User: The target is a cupin from Bacillota.

Target sequence: MKITKIDLTRELPQETDFIFSEKPVQGARLGKSGNNLYICSPRRYKLYTDASDTVSFLEGSGHFKWARGEKDFTAGDTFLVQECGEYEINGACTFIVLRD

Starting antibody Fv, numbered sequentially along each chain: VH: QVQLVESGGGVVRPGRSLRLSCAASGFTFSSYDMNWVRQAPGKGLEWVAYIYKKGDDKYYRDSVKGRFTISRDDSKNTLYLQMNSLRTEDTAVYYCARDVGFESSDDYSDDDDEVWGLGTTVTVSS VL: DIVMTQSPLSLSVTPGEPASISCRSSQSLESYDGRNYLDWYLQKPGHSPQLLIYLASKRASGVPDRFSGSGSGTEYTLKISRVEAEDVGVYYCMQDIDFPYTFGQGTKLEIK

Co-folded model of the target and the binder:
Amino acid sequence: MKITKIDLTRELPQETDFIFSEKPVQGARLGKSGNNLYICSPRRYKLYTDASDTVSFLEGSGHFKWARGEKDFTAGDTFLVQECGEYEINGACTFIVLRD
Amino acid sequence: QVQLVESGGGVVRPGRSLRLSCAASGFTFSSYDMNWVRQAPGKGLEWVAYIYKKGDDKYYRDSVKGRFTISRDDSKNTLYLQMNSLRTEDTAVYYCARDVGFESSDDYSDDDDEVWGLGTTVTVSS
Amino acid sequence: DIVMTQSPLSLSVTPGEPASISCRSSQSLESYDGRNYLDWYLQKPGHSPQLLIYLASKRASGVPDRFSGSGSGTEYTLKISRVEAEDVGVYYCMQDIDFPYTFGQGTKLEIK
Repeated sequence: MKITKIDLTRELPQETDFIFSEKPVQGARLGKSGNNLYICSPRRYKLYTDASDTVSFLEGSGHFKWARGEKDFTAGDTFLVQECGEYEINGACTFIVLRD
Repeated sequence: QVQLVESGGGVVRPGRSLRLSCAASGFTFSSYDMNWVRQAPGKGLEWVAYIYKKGDDKYYRDSVKGRFTISRDDSKNTLYLQMNSLRTEDTAVYYCARDVGFESSDDYSDDDDEVWGLGTTVTVSS
Repeated sequence: DIVMTQSPLSLSVTPGEPASISCRSSQSLESYDGRNYLDWYLQKPGHSPQLLIYLASKRASGVPDRFSGSGSGTEYTLKISRVEAEDVGVYYCMQDIDFPYTFGQGTKLEIK
């Protein structure tokens, strides 16, 4: 797995574009808009990708964790997550996972 | 062989402190998240604390927050649980456990299996 | 906290017969990506717990194939296709999708 900080080159969907689950998912508020996810996590959120994810942080700070590394993030950062596998986002934060 | 051995248990009065140790061998300790789990006499399993392999992320069950501190020393292959302000309800066998490793693009391997120690007994009584 | 509820709490089985243990969670243990963060443990009498099943359905190393796990969302099942004498002990389900990690109450399996 490879996680690289990138520049955001598109407009992000707005929070109002997402349909949110009634109950928490992994302790987080989770919304869906097509294949895209809006996640407000209080502590840790586990993710798995079979291709690639673009992850853009709206609020908070923390770090990614995966088998071979760790990488810090802050609000406003965007990352490309490549090569199939499991990763975690740790820290209280709000982020969008783009899968379109 | 993969092995975890706990020590530091004993009999103490309420309000006292104990430090538990968990000696790891047979695997790369610094590559794994670690947990403490306890079991009161005749009761089920109860998770106590977690520490990330880098040592910077720690989580606790609510009943021990502010009293217990999980830590690790990778140079000594040792996990610790500092238990302060002990209460009678903290009486249990304490196990350390290696967490399951991250799944990569490959299938799960036996190097990623969860492993438990033998346990050390803590008794808190007047 | 995610509450884990096992059923039955006690099970008596004739050797060679199947056994089934269920576990229900108060919240979904399924990540959006379809992974189910539910583990099964066996604690044999006088021993520390051992992992049997992780991610709801994957057997840990060295676990016989007579043990299988299934389920998703809030409902999970451990099955033993043919119970053997060495399977005696207490079975626990556990979730690690969110902190605090929580266990079921345990299911004691005995031989008739």

Expert: All structures and binding effects here are computed rather than measured.

User: Would the VL Y32W/D33G mutant be expected to bind less well than its parent, the starting design?

Expert: No, comparable binding is expected. VL Asp33 lies against target Tyr48, hydrogen-bonds to its backbone and forms a salt bridge with target Arg99, all of which glycine gives up. VL Trp32 keeps the tyrosine's contact with target Leu37 and trades Lys32 for Arg99, perhaps compensating. The parent stays.

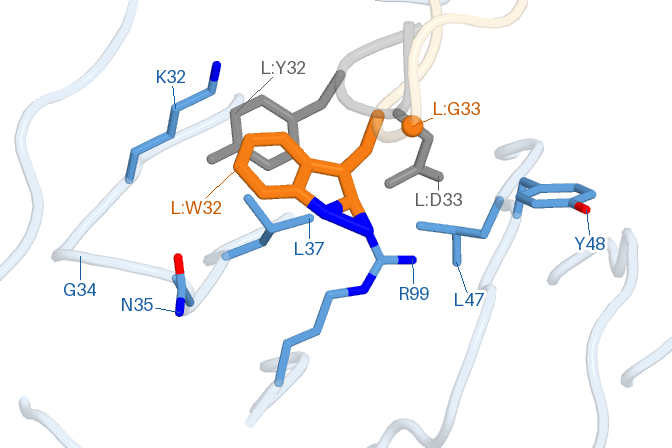
VL Y32W/D33G near target Leu37, Tyr48 and Arg99, with old side chains gray, new ones orange and target residues blue. Dashes in these pictures mark polar contacts in a single prediction; the text counts only contacts that most of the models share.

User: Predict the consequence of VH D56S/D113E for target engagement.

Expert: Probably no change in engagement. VH Asp56 only grazes target His63, and serine finds no lasting contact. VH position 113 has no stable partner on the target with either acid. Neither change is kept.

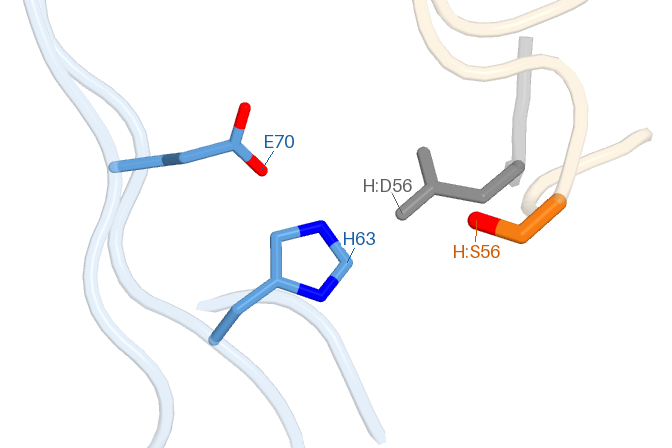
VH D56S near target His63 and Glu70.

User: Does VH Y59L give better predicted affinity than the parent has?

Expert: No, poorer affinity is predicted. VH Tyr59 rests against target Arg43 and hydrogen-bonds to its backbone, whereas leucine, shorter and without a hydroxyl, hardly reaches it. Contacts with target Lys65, Arg99 and Arg44 also drop away, suggesting that the tyrosine steadies the wider interface.

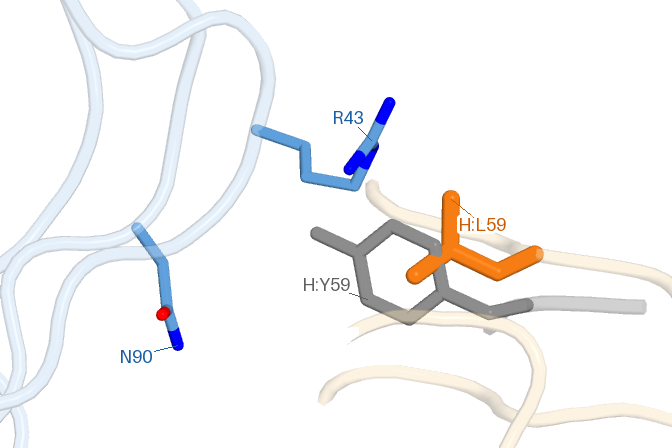
VH Y59L near target Arg43 and Asn90.

User: Is VH Y59W predicted to make this a weaker binder?

Expert: Yes, it is predicted to be far weaker. The mutant cannot be placed reliably on the target, so its contacts are unknown. Tryptophan is aromatic but bulkier than tyrosine and, like leucine, lacks the hydroxyl. The site beside target Arg43 seems to suit tyrosine's particular shape and hydrogen bonding.

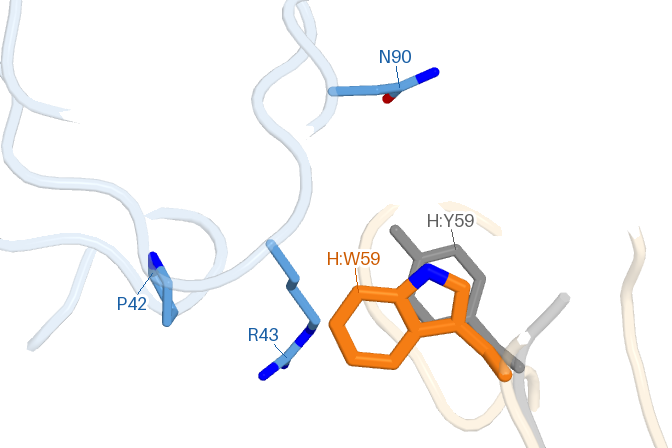
VH Y59W near target Pro42, Arg43 and Asn90.

User: Would VH F102N/E103K be expected to bind less well than the parent?

Expert: Yes, much weaker binding is predicted, with no dependable bound arrangement. In the parent, VH Phe102 nestles among target Lys65, Trp66, Ala67, Glu86 and Glu88, while the VH Glu103 backbone hydrogen-bonds to target Glu86. Either lost nonpolar packing or the charge reversal could be responsible.

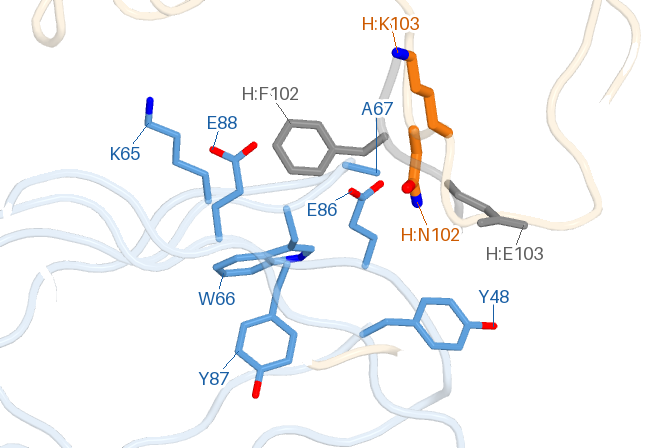
VH F102N/E103K, laid onto the parent's pose, near target Lys65, Trp66 and Glu86.

User: Predict what VH Y52V/S105R does to engagement.

Expert: Weaker engagement is expected. VH Tyr52 touches target Lys65, and VH Ser105 shares a backbone hydrogen bond with target Cys84. Neither replacement holds a contact, and the antibody sits differently on the target. The two effects cannot be separated, and the starting design remains the parent.

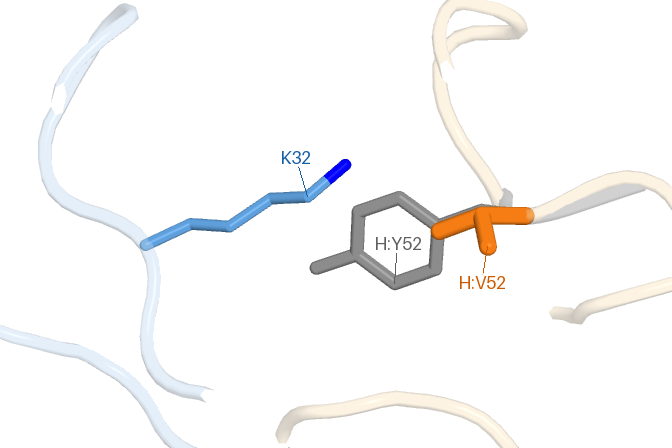
VH Y52V near target Lys32, with the parent laid onto the mutant's pose.

User: Does VH F102P with VL D33Y improve on the parent's computed affinity?

Expert: No, predicted affinity is about equal, so neither is kept. VH Pro102 preserves most of the phenylalanine's packing, suggesting that an aromatic ring is unnecessary, although VH Glu103 loses a backbone hydrogen bond to target Glu86. VL Tyr33 gives up the aspartate's polar bonds but lies against target Leu47 and Tyr48.

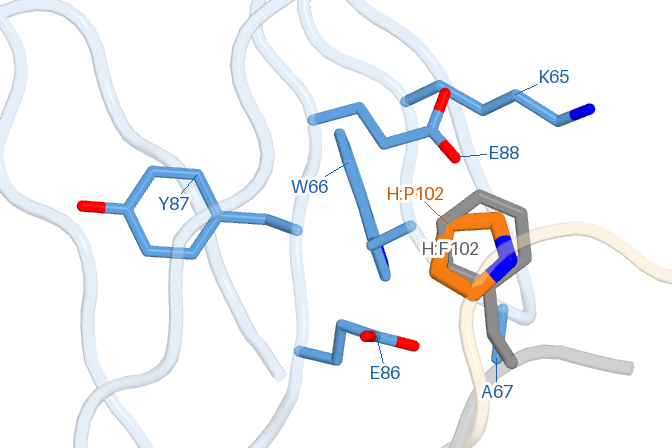
VH F102P near target Lys65, Trp66, Glu86 and Glu88.

User: Is VH D57I expected to make this a weaker binder?

Expert: No, it is predicted to be a far stronger one, and it becomes the parent. VH Asp57 has a hydrogen bond to target His63 and a salt bridge with target Lys65. Isoleucine instead packs against target His63 and Asn90. Nearby, VH Lys53 gains contact with target Lys65 and a salt bridge with target Glu70, and VH Asp56 settles against target His63. Two hydrogen bonds are lost elsewhere, but a nonpolar side chain apparently seats this CDR-H2 loop better and may avoid the cost of stripping water from a charge.

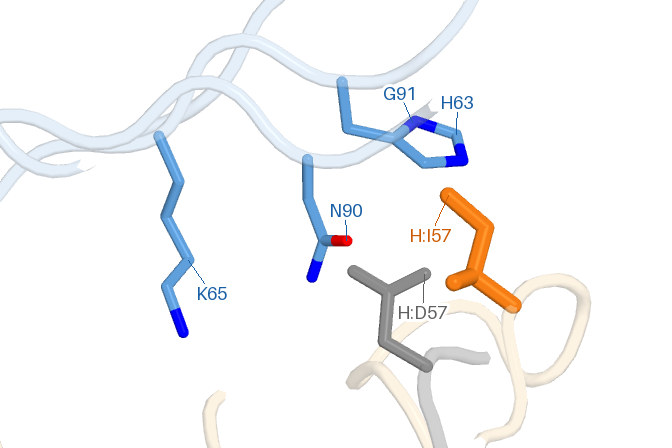
VH D57I near target His63, Lys65 and Asn90.

User: Would VL Y32F/Y37F be expected to bind less well than this parent?

Expert: Yes, far weaker binding is expected, and the mutant's placement is uncertain. Both changes remove a hydroxyl: in the parent, VL Tyr32 hydrogen-bonds to target Lys32, and VL Tyr37 to target Glu86. Losing these bonds is a plausible cause, but neither change is tested alone.

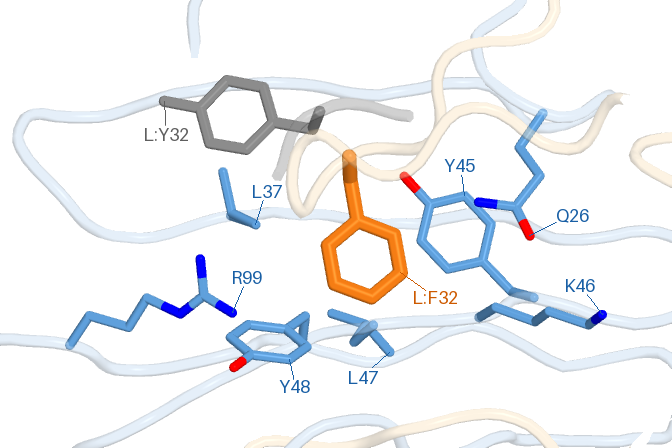
VL Y32F, laid onto the parent's pose, near target Leu37, Lys46 and Arg99.

User: Predict the consequence of VL R35S/Y101Q for engagement.

Expert: Much weaker engagement is expected, with no trustworthy structure of the complex. VL Arg35 leans on target Tyr48, while VL Tyr101 both packs against and hydrogen-bonds to target Arg44. The smaller replacements probably cannot reproduce these arginine–aromatic pairings, though which matters more is unclear.

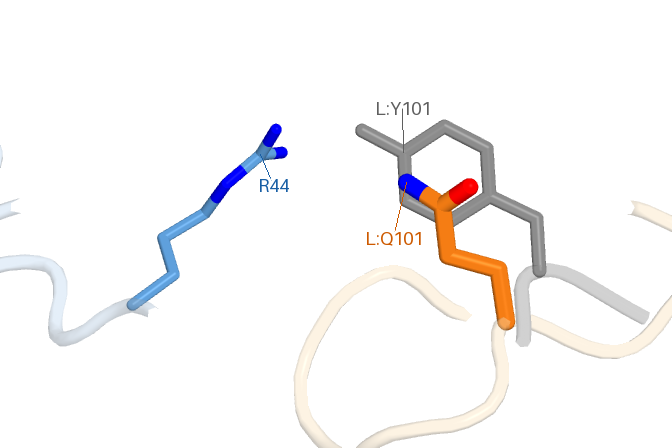
VL Y101Q beside target Arg44.

User: Does VH Y52S give better modelled affinity than the parent has?

Expert: No, far poorer affinity is predicted. In this parent, VH Tyr52 spans target His63, Lys65 and Asn90 and hydrogen-bonds to target Glu70. Serine keeps none of this, and the salt bridge from VH Lys54 to target Glu70 also disappears. The ring appears to anchor the loop.

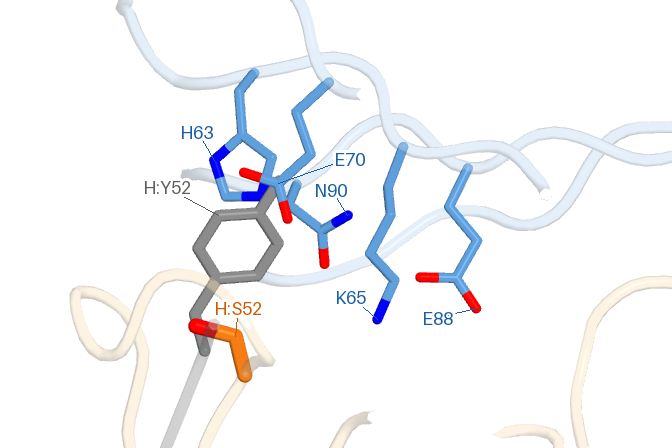
VH Y52S near target His63, Lys65, Glu70 and Asn90.

User: Is VH F102A with VL Y37F predicted to weaken the binder?

Expert: Yes, computed binding is far weaker, and no reliable placement emerges. Alanine removes the ring that covers the patch around target Trp66 and Tyr87, while VL Phe37 lacks the hydroxyl that bonds to target Glu86. Both mutants containing VL Y37F fare badly, which casts suspicion on it without isolating it.

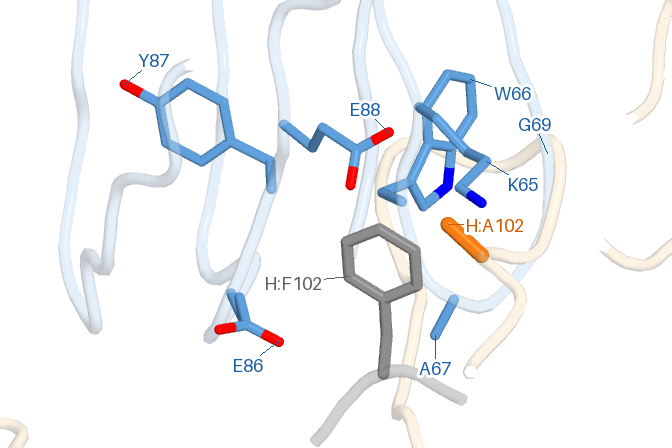
VH F102A, laid onto the parent's pose, near target Trp66, Glu86 and Tyr87.

User: Would VH F102L/S105D be expected to bind less well than the parent?

Expert: No, better binding is predicted, and both changes join VH D57I in the parent. VH Leu102 touches the same target residues as phenylalanine, while VH Asp105 packs against target Cys84, which serine only brushes in the previous parent. Target Glu86 gains a hydrogen bond from the VH Glu103 backbone and a salt bridge with VL Arg35. CDR-H3 may fit more closely, but the credit belongs to the pair.

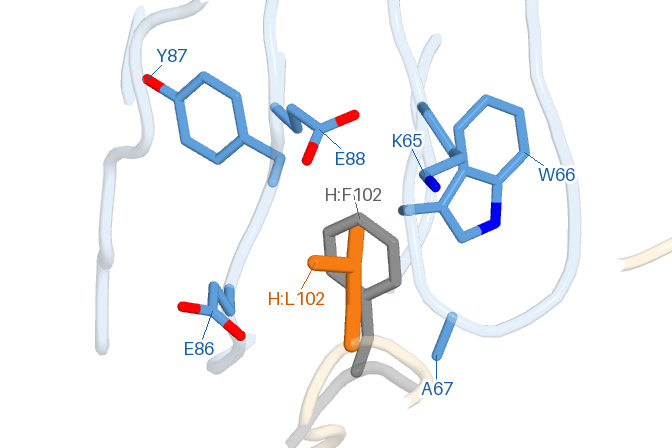
VH F102L near target Lys65, Trp66, Glu86 and Tyr87.

User: Predict the effect of VH I57L with VL Y32L on engagement.

Expert: Probably no change, so the parent stays. VH Leu57 keeps the contact with target Asn90 and exchanges His63 for Gly91. VL Leu32 retains target Leu30 and Leu37 but loses Lys32. Nonpolar packing seems adequate at both sites.

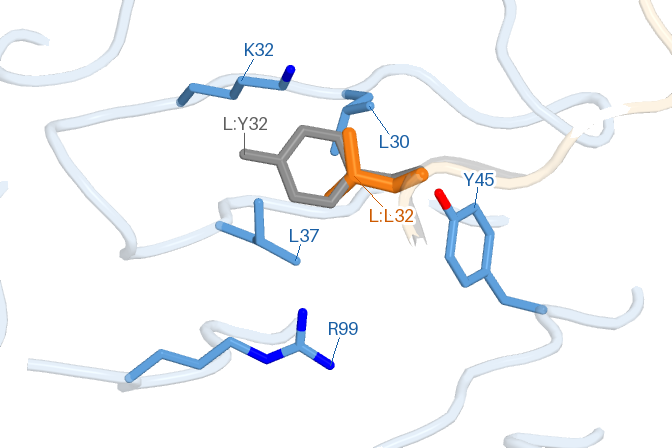
VL Y32L near target Leu30, Lys32 and Leu37.

User: Does VH V100R with VL Y32V give better computed affinity than the parent has?

Expert: Yes, better affinity is predicted, and both changes are kept. VH Val100 has no lasting target contact, whereas arginine forms a salt bridge with target Glu86. VL Val32 leaves target Lys32 but still meets Leu30 and Leu37. VH Asp105 gains a hydrogen bond to target Tyr48, while VL Tyr37 loses its bond to target Glu86 and VH Tyr52 its contact with target Asn90. The salt bridge is a plausible cause, though it is not tested alone.

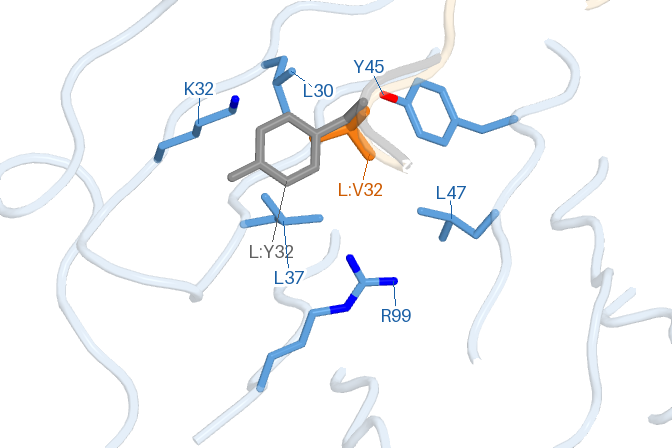
VL Y32V near target Leu30, Lys32 and Leu37.

User: Which design is best overall?

Expert: The one carrying VH D57I/V100R/F102L/S105D and VL Y32V. It is predicted to bind far better than the start, with a confidently modelled interface.

Its sequence: VH: QVQLVESGGGVVRPGRSLRLSCAASGFTFSSYDMNWVRQAPGKGLEWVAYIYKKGDIKYYRDSVKGRFTISRDDSKNTLYLQMNSLRTEDTAVYYCARDRGLESDDDYSDDDDEVWGLGTTVTVSS VL: DIVMTQSPLSLSVTPGEPASISCRSSQSLESVDGRNYLDWYLQKPGHSPQLLIYLASKRASGVPDRFSGSGSGTEYTLKISRVEAEDVGVYYCMQDIDFPYTFGQGTKLEIK

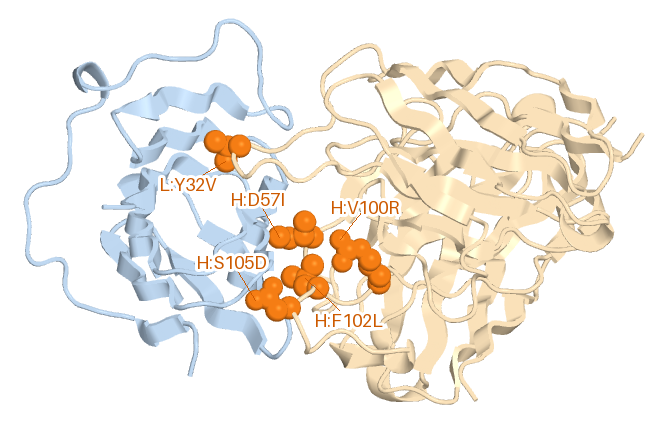
The whole final complex, with the target pale blue, the binder pale orange and side chains that differ from the start as orange spheres.

User: What does this target want from a binder?

Expert: Around target His63, Lys65 and Asn90, the predictions favor tyrosine at VH 52 and isoleucine or leucine over aspartate at VH 57. They also favor VH Tyr59 beside target Arg43, and a nonpolar residue such as leucine at VH 102 against target Trp66. At VL 32, a small aliphatic side chain appears sufficient for target Leu30 and Leu37.

The favored design complements the target's charges: VH Arg100 meets target Glu86, VH Lys54 meets target Glu70 and Asp72, and VL Asp96 and Asp98 meet target Lys46 and Arg43. VL Asp33 seems replaceable.

The predictions argue against shrinking VH Tyr52 or replacing VH Tyr59. Less certainly, because the changes come in pairs, they disfavor alanine or asparagine at VH 102, removing the VL Tyr37 hydroxyl, and shortening VL Arg35 and Tyr101 together.